Target, YdhG-like domain-containing protein (Lactobacillales): MNTFTEFISAIEDPKHRARVEEVLTWVSETFPQLKTRIAWNQPMFTDHGTFIVGFSISKKHMAFTPEEAGISHFEDDLKAAKIDHTKGIVRMPWDQPFNYELLKQMIEFNIQDKAKIDKFWRPVKRT
Starting binder, a nanobody: EVQLVESGGGLVQAGGSLRLSCAASGFSFDYYAVTWYRQAPGKEREWVAAIKFLGGTEYADSVKGRFTISRDNSKNTVYLQMNSLKPEDTAVYYCNVEILEGEETTSDYWGQGTQVTVSS

Predicted complex (target, then binder):
Amino acid sequence: MNTFTEFISAIEDPKHRARVEEVLTWVSETFPQLKTRIAWNQPMFTDHGTFIVGFSISKKHMAFTPEEAGISHFEDDLKAAKIDHTKGIVRMPWDQPFNYELLKQMIEFNIQDKAKIDKFWRPVKRT
Amino acid sequence: EVQLVESGGGLVQAGGSLRLSCAASGFSFDYYAVTWYRQAPGKEREWVAAIKFLGGTEYADSVKGRFTISRDNSKNTVYLQMNSLKPEDTAVYYCNVEILEGEETTSDYWGQGTQVTVSS
Repeated sequence: MNTFTEFISAIEDPKHRARVEEVLTWVSETFPQLKTRIAWNQPMFTDHGTFIVGFSISKKHMAFTPEEAGISHFEDDLKAAKIDHTKGIVRMPWDQPFNYELLKQMIEFNIQDKAKIDKFWRPVKRT
Repeated sequence: EVQLVESGGGLVQAGGSLRLSCAASGFSFDYYAVTWYRQAPGKEREWVAAIKFLGGTEYADSVKGRFTISRDNSKNTVYLQMNSLKPEDTAVYYCNVEILEGEETTSDYWGQGTQVTVSS
């Protein structure tokens, strides 16, 4: 059974495990309308069948993505706060407080921006 | 349409190196899992290495320490660096992409493969 409980219990470092449980629980409680999914051994939250946010971990950080559009929308805020990110991933080091306000804003943005999207992902831009 | 093109195969002596590429169009690798498989003549296709959409990597025991999977976001391309090649690595190598299309719906896409031949 691929659940958030199984994902959390597989985390070896107890401090990382506790942080991940806290963050994922916070999302569920703050946004109870979101559904949960595990794909590729990574926890995800969805709304009406569309991707809202996904999480992963590494030795150095917990990471999440609101898709590229979510990061692009908050690019100035990310730079001003010196938050480590790529165009597709935000990185939250284990040794720093988790930025719940940023996570909240990105989730709220995606819920609203994707309210009429019926595909799992945003459409891919063509170049 | 989603398209995958593998390249970089060839003939190489044992102990040598090759770098395979899986170039994608119609989607971004940032949001999908990419997996390399291989199939030797007369054998079933076997899982080799994967890179997850948030950056994690996994390797089959038979290639761990010798192969490295990586991603170049600017080129929408996934690489498989193969070092210390052995004759048992001889196979057609395929990249596979899984696409999440709905709440429980998943689709698979496969490239046509690239031949790797390791001579002793």

Both chains are numbered sequentially from their first residue. The structures and outcomes described here all come from computer models of the binder on its target; none was measured.

The site on the target combines an aromatic, greasy surface with polar and charged edges. Trp40, Met44, Phe51, Phe55, Phe120 and Trp121 supply most of the greasy part. Lys35 and Arg37 bring positive charge, and Glu67 and Glu68 bring negative charge. The binder meets this surface with three loops. In CDR1, Tyr31 lies against the target's Glu67 and Trp121, and Asp30 sits close to Glu68, a like charge. In CDR2, Phe53 and Leu54 cover greasy ground. In CDR3, Leu100 reaches into the aromatic cluster, while Glu103 forms a salt bridge with Lys35.

Each trial changes the best design so far, and a swap is kept only if the new design scores above it.

## Trial 1: Y32N

Tyr32 of the binder, in CDR1, becomes Asn, a smaller and more polar side chain. What does the swap do?

Result: The variant scores level with the best design so far, which stays unchanged. Tyr32 only grazes the target's Trp40, and Asn32 does the same. Phe53 loses its packing on Trp121, but little else moves. Position 32 probably has too slight a contact for its side chain to matter much.

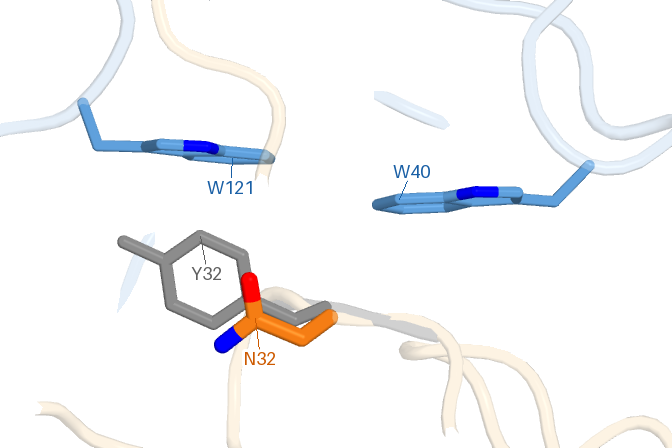
Close-up of Y32N near the target's Trp40 and Trp121, with the old side chain gray, the new one orange and the target's residues blue. The close-ups each come from a single predicted structure, whose polar contacts are dashed; some don't hold up in repeat predictions, and the text doesn't count them.

## Trial 2: D30T + F53Y

In CDR1, Asp30 gives up its charge for Thr; in CDR2, Phe53 gains a hydroxyl as Tyr. Where does the pair land?

Result: Again there is no real difference, and neither swap is kept. Thr30 packs on Glu68, where Asp30 had placed a like charge. Tyr53 keeps Trp40, Thr65 and Trp121 and adds a hydrogen bond to Thr65, but loses Met44 and Phe51. Elsewhere, the binder's Glu103 drops its salt bridge with Lys35. The gains and losses may simply offset each other.

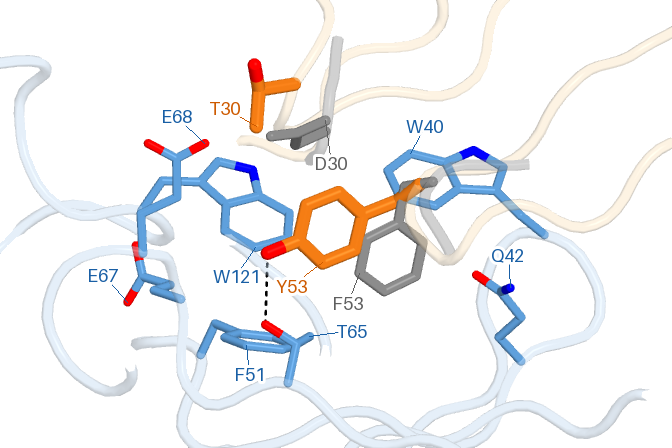
Close-up of F53Y and D30T with the target's Trp40, Gln42, Phe51, Thr65, Glu67, Glu68 and Trp121.

## Trial 3: F53Y + L100Q

The Tyr at position 53 returns, now with Leu100 of CDR3 changed to the polar Gln. How does this pairing compare?

Result: It scores below the best design so far and is dropped. Leu100 had packed on the target's Arg37, Ala39, Trp40, Met44, Phe120 and Trp121, with a backbone hydrogen bond to Trp121. The variant's placement is too uncertain to show what replaces these contacts. A polar Gln is probably a poor match for so greasy a patch, though the trial cannot separate the two swaps.

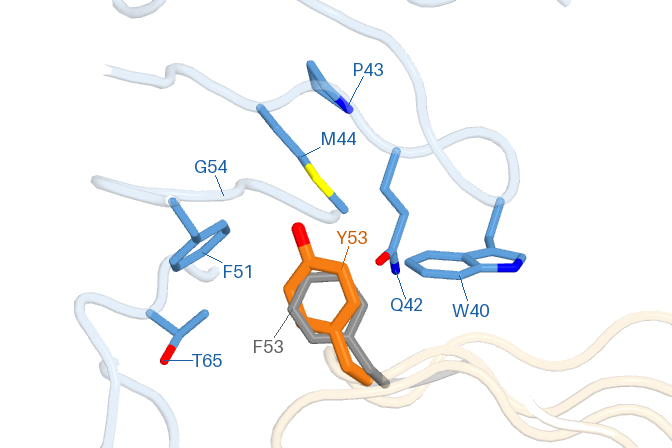
Close-up of F53Y with the target's Trp40, Gln42, Pro43, Met44, Phe51, Gly54 and Thr65.

## Trial 4: D30N + G102F + T105Y

Asp30 becomes the neutral Asn, while two CDR3 positions, Gly102 and Thr105, take large aromatic side chains. Does the target accept them?

Result: The triple variant falls below the best design so far, which is retained. Before the change, Gly102 made a backbone hydrogen bond to the target's Arg37, Thr105 only brushed that residue, and Asp30 sat near Glu68. No reliable new contacts can be read from the model. Added bulk beside Arg37 may crowd the loop, but any of the three swaps could be responsible.

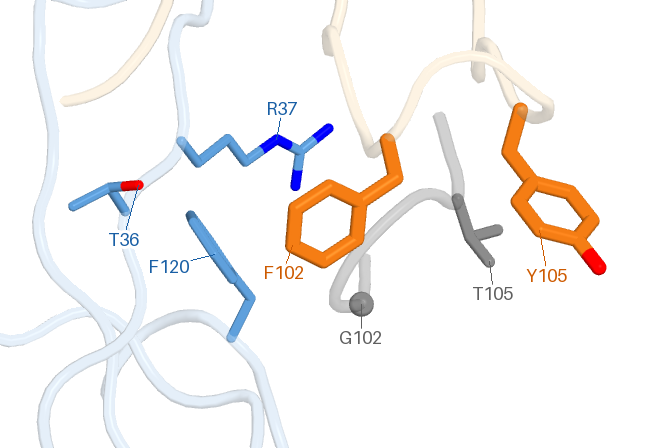
Close-up of G102F and T105Y, the variant laid onto the earlier design's pose, with the target's Thr36, Arg37 and Phe120.

## Trial 5: F27Y + L100F

Phe27 in CDR1 becomes Tyr, and Leu100 in CDR3 becomes the larger, aromatic Phe. Is one greasy side chain as good as another at position 100?

Result: This pair scores below the best design so far, so Phe27 and Leu100 remain. Phe27 had no steady contact with the target, whereas Leu100 sat among Trp40, Met44, Phe120 and Trp121. The variant is not modelled clearly enough to compare contacts. Phe is still greasy, so size or shape may be the difficulty, if position 100 is the cause.

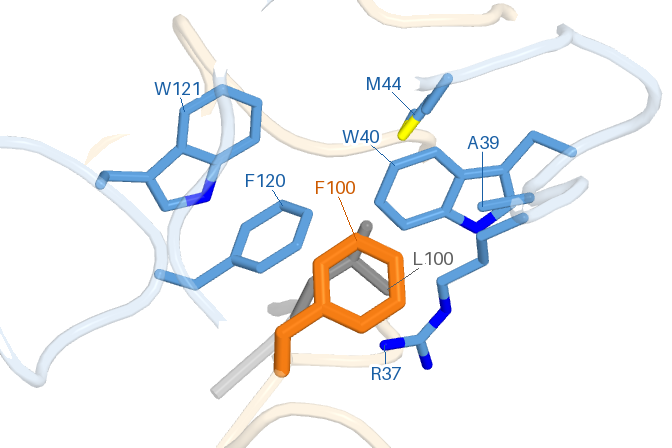
Close-up of L100F with the target's Arg37, Ala39, Trp40, Met44, Phe120 and Trp121.

## Trial 6: L100I + G102L

Leu100 becomes Ile, which has the same atoms in a different branching pattern, and Gly102 becomes Leu. Can CDR3 absorb these changes?

Result: Below the best design so far once more; both original residues stay. Leu100 had its broad packing and backbone bond to Trp121, and Gly102 its backbone bond to Arg37. What the new residues do is unclear from the model. Ile matches Leu in size and greasiness, so side-chain shape or the bulk added at position 102 may matter.

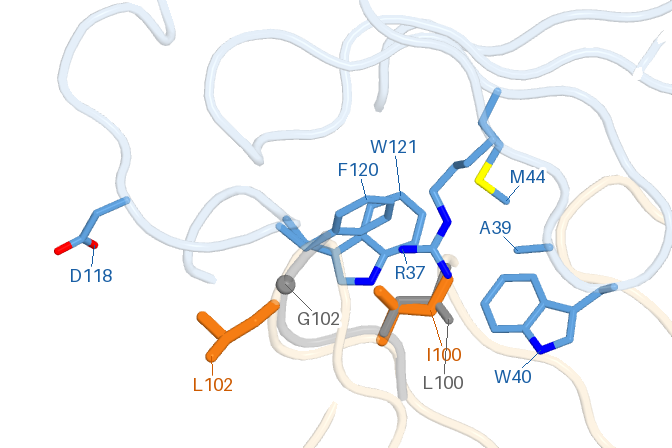
Close-up of L100I and G102L with the target's Arg37, Ala39, Trp40, Met44, Asp118, Phe120 and Trp121.

## Trial 7: G26S + Y31N + E101P

Two CDR1 residues change, Gly26 to Ser and Tyr31 to Asn, along with Glu101 to Pro in CDR3. What is the combined effect?

Result: The variant scores below the best design so far and goes no further. Tyr31 was the main contact among the three: it packed on the target's Glu67 and Trp121, and its side chain hydrogen-bonded to the backbone of Glu68. Gly26 had no steady contact, and Glu101 hardly met Phe120. The new pose is unresolved. Asn is smaller and lacks an aromatic ring, a likely handicap beside Trp121, but the blame cannot be assigned.

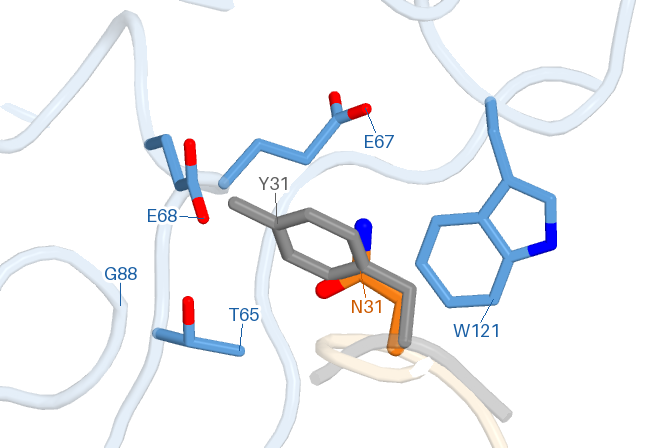
Close-up of Y31N, the variant laid onto the earlier design's pose, with the target's Thr65, Glu67, Glu68, Gly88 and Trp121.

## Trial 8: K52R

Lys52 in CDR2 becomes Arg, so the positive charge stays while the side chain grows. Is charge enough?

Result: The single swap scores below the best design so far, and Lys52 is kept. Lys52 packed on the target's Gln42; Arg52 has no dependable placement. Because the charge is unchanged, loss of charge cannot be the reason, and the contacts do not reveal another.

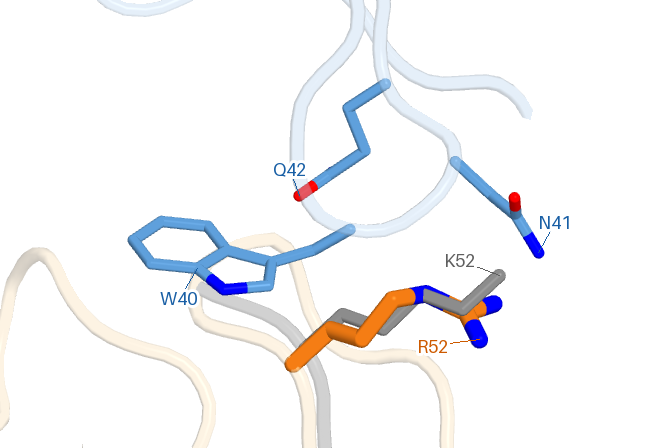
Close-up of K52R with the target's Trp40, Asn41 and Gln42.

## Trial 9: G26I + E103D

Gly26 in CDR1 becomes the greasy Ile, and Glu103 in CDR3 becomes Asp, an acid one carbon shorter. How does the pair fare?

Result: It scores above the best design so far, and both swaps are carried forward. Ile26, like Gly26, makes no steady contact. Asp103 keeps the backbone hydrogen bond to the target's Arg37 and gains a hydrogen bond to Thr46, though this model lacks the earlier salt bridge with Lys35. The shorter acid may suit this polar spot better, but the trial does not isolate it.

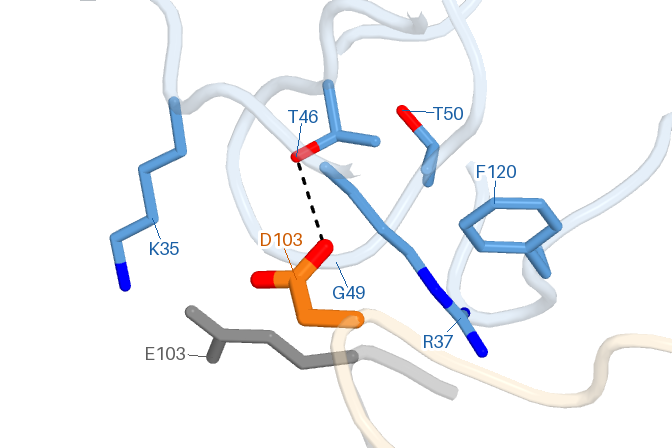
Close-up of E103D with the target's Lys35, Arg37, Thr46, Gly49, Thr50 and Phe120.

## Trial 10: L54M + G56V

In CDR2, Leu54 becomes the longer Met, and Gly56 gains a small greasy side chain as Val. What happens on the target's greasy surface?

Result: The pair scores above the best design so far and is carried forward. Leu54 packed on Gln42, Phe55, Ser56 and Thr65. Met54 gives up Gln42 but keeps the other three and adds Ala63, Phe64 and Ile89. Val56 touches Gln42 and Ser56 only lightly, and Phe53 gains a backbone hydrogen bond to Gln42. Met's greater length may help it cover more greasy surface, though Val56 could also contribute.

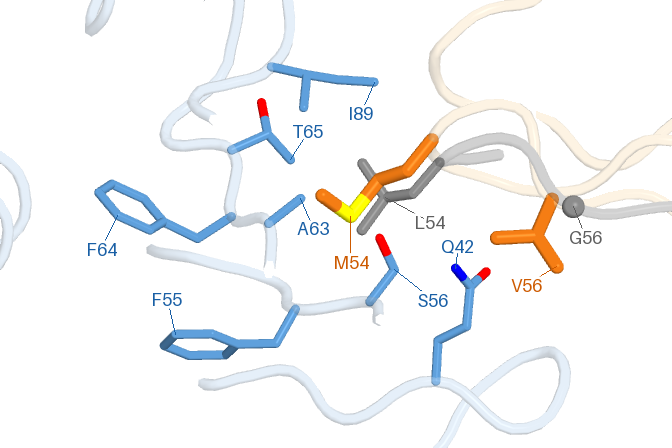
Close-up of L54M and G56V with the target's Gln42, Phe55, Ser56, Ala63, Phe64, Thr65 and Ile89.

## Trial 11: E58D + L100E

Glu58 in CDR2 shortens to Asp, and Leu100 in CDR3 becomes the negatively charged Glu. Can position 100 carry a charge?

Result: The variant scores far below the best design so far and is discarded. Glu58 had only a faint contact with the target's Asn41, while Leu100 still held its wide greasy contact. The new arrangement cannot be read with confidence. A charge among Trp40, Met44, Phe120 and Trp121 is a likely penalty, even with Arg37 nearby, but E58D came along too.

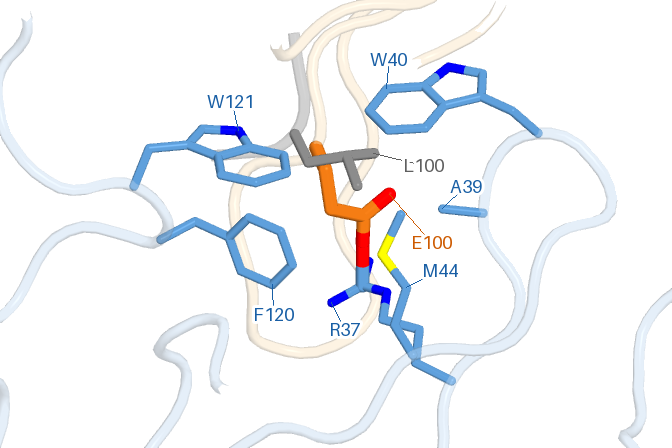
Close-up of L100E with the target's Arg37, Ala39, Trp40, Met44, Phe120 and Trp121.

## Trial 12: L100Y + E104W

Two CDR3 residues take large aromatic side chains: Leu100 becomes Tyr and Glu104 becomes Trp. Does an aromatic surface welcome more rings?

Result: This design also lands far below the best design so far, and neither swap is kept. Leu100 made the broad contacts already described; Glu104 merely skirted the target's Arg37. The model gives no trustworthy position for the replacements. Their bulk may be hard to fit, but the two effects remain entangled.

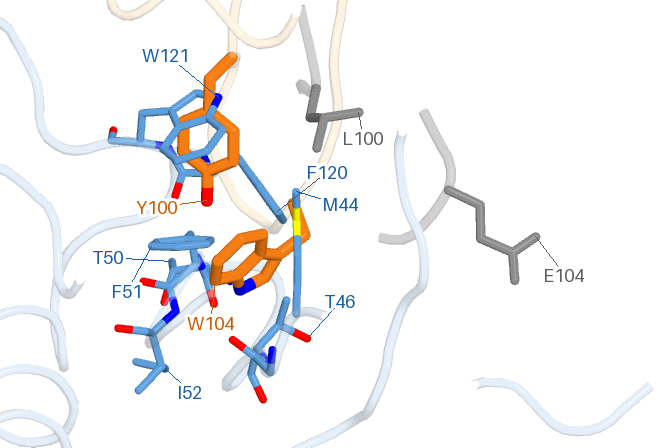
Close-up of L100Y and E104W, the variant laid onto the earlier design's pose, with the target's Met44, Phe45, Thr46, Thr50, Phe51, Ile52, Phe120 and Trp121.

## Trial 13: F53L

Phe53 in CDR2 becomes Leu: still greasy, but smaller and without a ring. What does the lone swap do?

Result: It scores far above the best design so far, and Leu53 is carried forward. Phe53 packed on the target's Trp40, Gln42, Met44, Phe51, Thr65 and Trp121. Leu53 drops Gln42 and Met44 but keeps the rest, including its backbone hydrogen bond to Gln42, and Lys52 now packs on Gln42. Fewer contacts at position 53 do not explain so large a gain; a smaller greasy side chain may fit more comfortably.

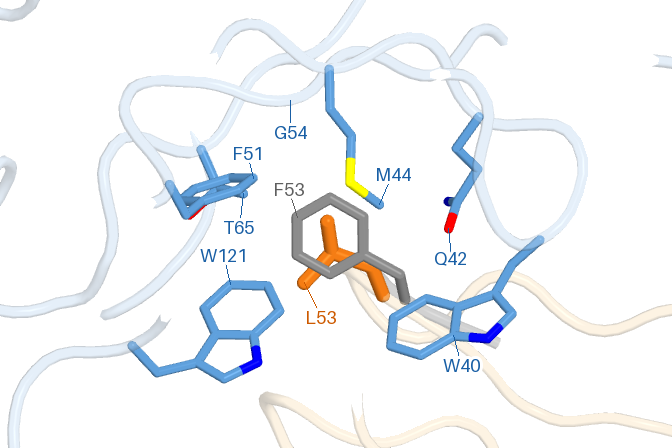
Close-up of F53L with the target's Trp40, Gln42, Met44, Phe51, Gly54, Thr65 and Trp121.

## Trial 14: V56P + D103Y

Val56 in CDR2 becomes Pro, and Asp103 in CDR3 trades its acid for a large aromatic ring. Can Tyr do the work of Asp?

Result: The pair scores far below the best design so far and is rejected. Asp103 had a salt bridge with the target's Lys35, a hydrogen bond to Thr46 and a backbone bond to Arg37. Tyr103 keeps only the last, adding packing on Gly49 and a hydrogen bond to the backbone of Thr36. Pro56 barely meets Ile57. Lys52 also loses Gln42, and Thr106 loses its hydrogen bond to Arg37. Losing the negative charge beside Lys35 probably hurts, though V56P may share the blame.

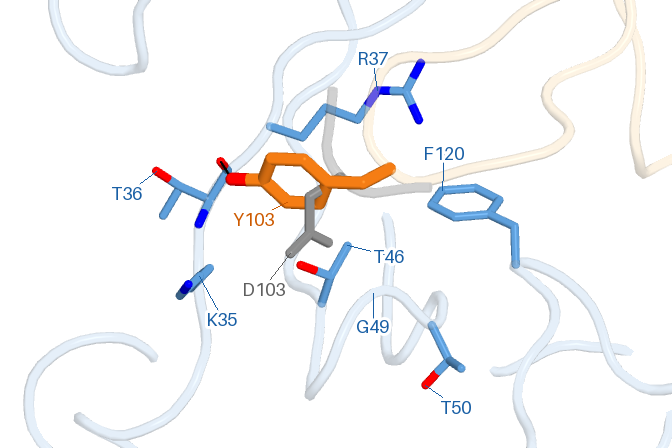
Close-up of D103Y with the target's Lys35, Thr36, Arg37, Thr46, Gly49, Thr50 and Phe120.

## Trial 15: L53R + E101D

Leu53 in CDR2 becomes the long, positively charged Arg, and Glu101 in CDR3 shortens to Asp. How does the site respond?

Result: The design scores far below the best design so far, so Leu53 and Glu101 stay. Arg53 still packs on Trp40 and Trp121 but loses Phe51, Thr65 and the backbone bond to Gln42. Asp101 only grazes Phe120, as Glu101 did. Tyr31 also loses its contacts with Glu67 and Glu68, and Gly102 its backbone bond to Arg37, while Met54 gains Gly54. A charged side chain is probably ill suited to this greasy spot.

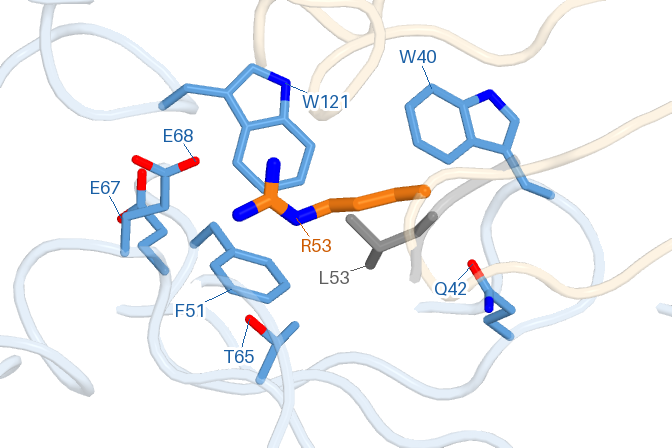
Close-up of L53R with the target's Trp40, Gln42, Phe51, Thr65, Glu67, Glu68 and Trp121.

## Trial 16: S28D + K52F + E104D

Ser28 in CDR1 becomes Asp, Lys52 in CDR2 becomes the greasy Phe, and Glu104 in CDR3 shortens to Asp. What is the net result?

Result: The three together score below the best design so far and are not kept. Lys52 packed on Trp40 and Gln42 and hydrogen-bonded to the backbone of Trp40; Phe52 retains only the Trp40 packing. Asp104 gains a salt bridge with Arg37, but Asp28 has no steady contact. Leu100 loses its packing and backbone bond to Trp121, and Glu98 its packing on Trp40. Phe's side chain cannot form the hydrogen bond Lys52 made, a plausible part of the cost.

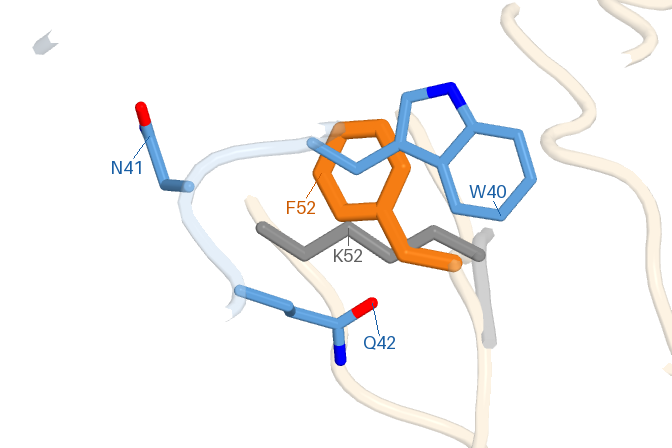
Close-up of K52F with the target's Trp40, Asn41 and Gln42.

## Trial 17: I26G + S28D + V34T

All three swaps are in CDR1: Ile26 returns to the original Gly, Ser28 becomes Asp again, and Val34 becomes the more polar Thr. Does the loop benefit?

Result: The variant scores above the best design so far, and all three swaps are carried forward. Ser28 scarcely met Val124; Asp28 packs on Pro123 and shares a backbone-to-backbone hydrogen bond with Val124. Phe29 now packs on Trp121 and makes a backbone bond to Arg126, while Tyr31 adds a backbone bond to Trp121. Positions 26 and 34 have no steady contact before or after. CDR1 appears better engaged, but no single swap can claim the credit.

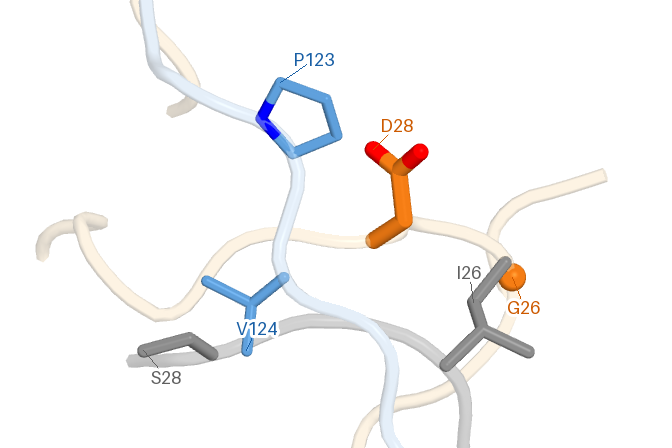
Close-up of S28D and I26G, the old binder laid onto the new pose, with the target's Pro123 and Val124.

## Trial 18: Y32W + E104D

Tyr32 in CDR1 becomes the larger Trp, and Glu104 in CDR3 again shortens to Asp. Do they add anything?

Result: The pair scores about even with the best design so far, which stands. Trp32 lightly touches Trp40 and Arg126, where Tyr32 touched only Trp40. Asp104 forms a salt bridge with Arg37, and Glu101 gains a backbone bond to the same residue. Against this, Asp103 loses its salt bridge with Lys35, while Leu100 and Gly102 lose backbone bonds to Trp121 and Arg37. The new contacts may be paid for by the old.

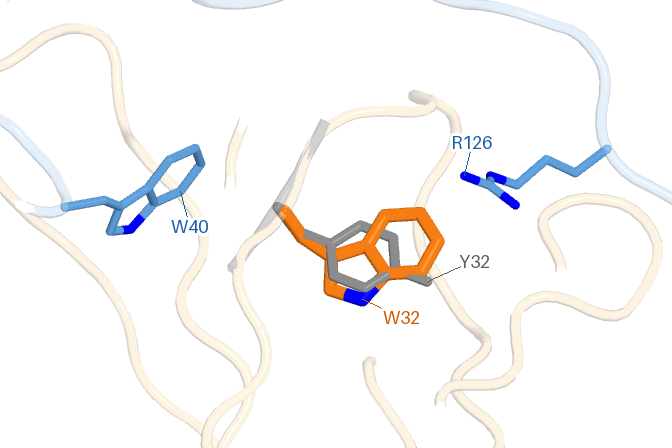
Close-up of Y32W with the target's Trp40 and Arg126.

## The final design

The overall best is the design from trial 17, which scores far above the start. It carries S28D, V34T, F53L, L54M, G56V and E103D; position 26 is Gly, as it was at the beginning.

Final binder: EVQLVESGGGLVQAGGSLRLSCAASGFDFDYYATTWYRQAPGKEREWVAAIKLMGVTEYADSVKGRFTISRDNSKNTVYLQMNSLKPEDTAVYYCNVEILEGDETTSDYWGQGTQVTVSS

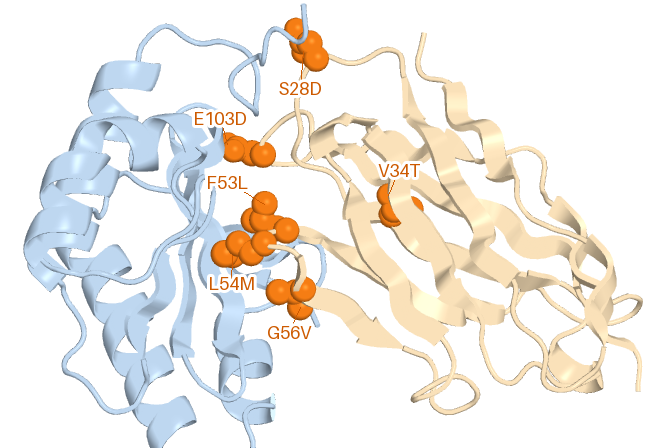
The whole final complex, target pale blue and binder pale orange, with the side chains that differ from the start as orange spheres.

## What this target wants from a binder

The predictions favor a greasy core with polar contacts around it. At position 53 they favor Leu: it beats Phe in a clean, single-swap comparison, while Arg scores far worse in company with E101D. Position 100 also favors Leu. Gln, Phe, Ile, Glu and Tyr all accompany lower scores there, but always beside another swap, so the case is consistent rather than proven. Met suits position 54, where it spreads over the target's Phe55, Ala63, Phe64 and Ile89, although it arrived with G56V.

Around that core, Lys is favored at position 52: Arg alone scores lower, and so does a combination containing Phe. An acid looks right at position 103, facing Lys35 and Thr46. Asp came in with a gain and Tyr with a large drop, each alongside another change. Tyr31 and Gly102 are best left alone, since every combination that replaced them fell, though neither was tested singly.

Some positions offer little. Position 32 tolerates Asn, and Trp with E104D, without a clear change. Asp104 gains a salt bridge with Arg37 twice, yet neither design improves, a reminder that one new contact can coincide with losses elsewhere. Asp28 appears in both a lower and a higher scoring design, so its value depends on context or on its companions.

The things to avoid, then, are charge in the greasy center, a lost acid near Lys35, and large side chains forced into CDR3. Whether the final design truly binds remains unknown.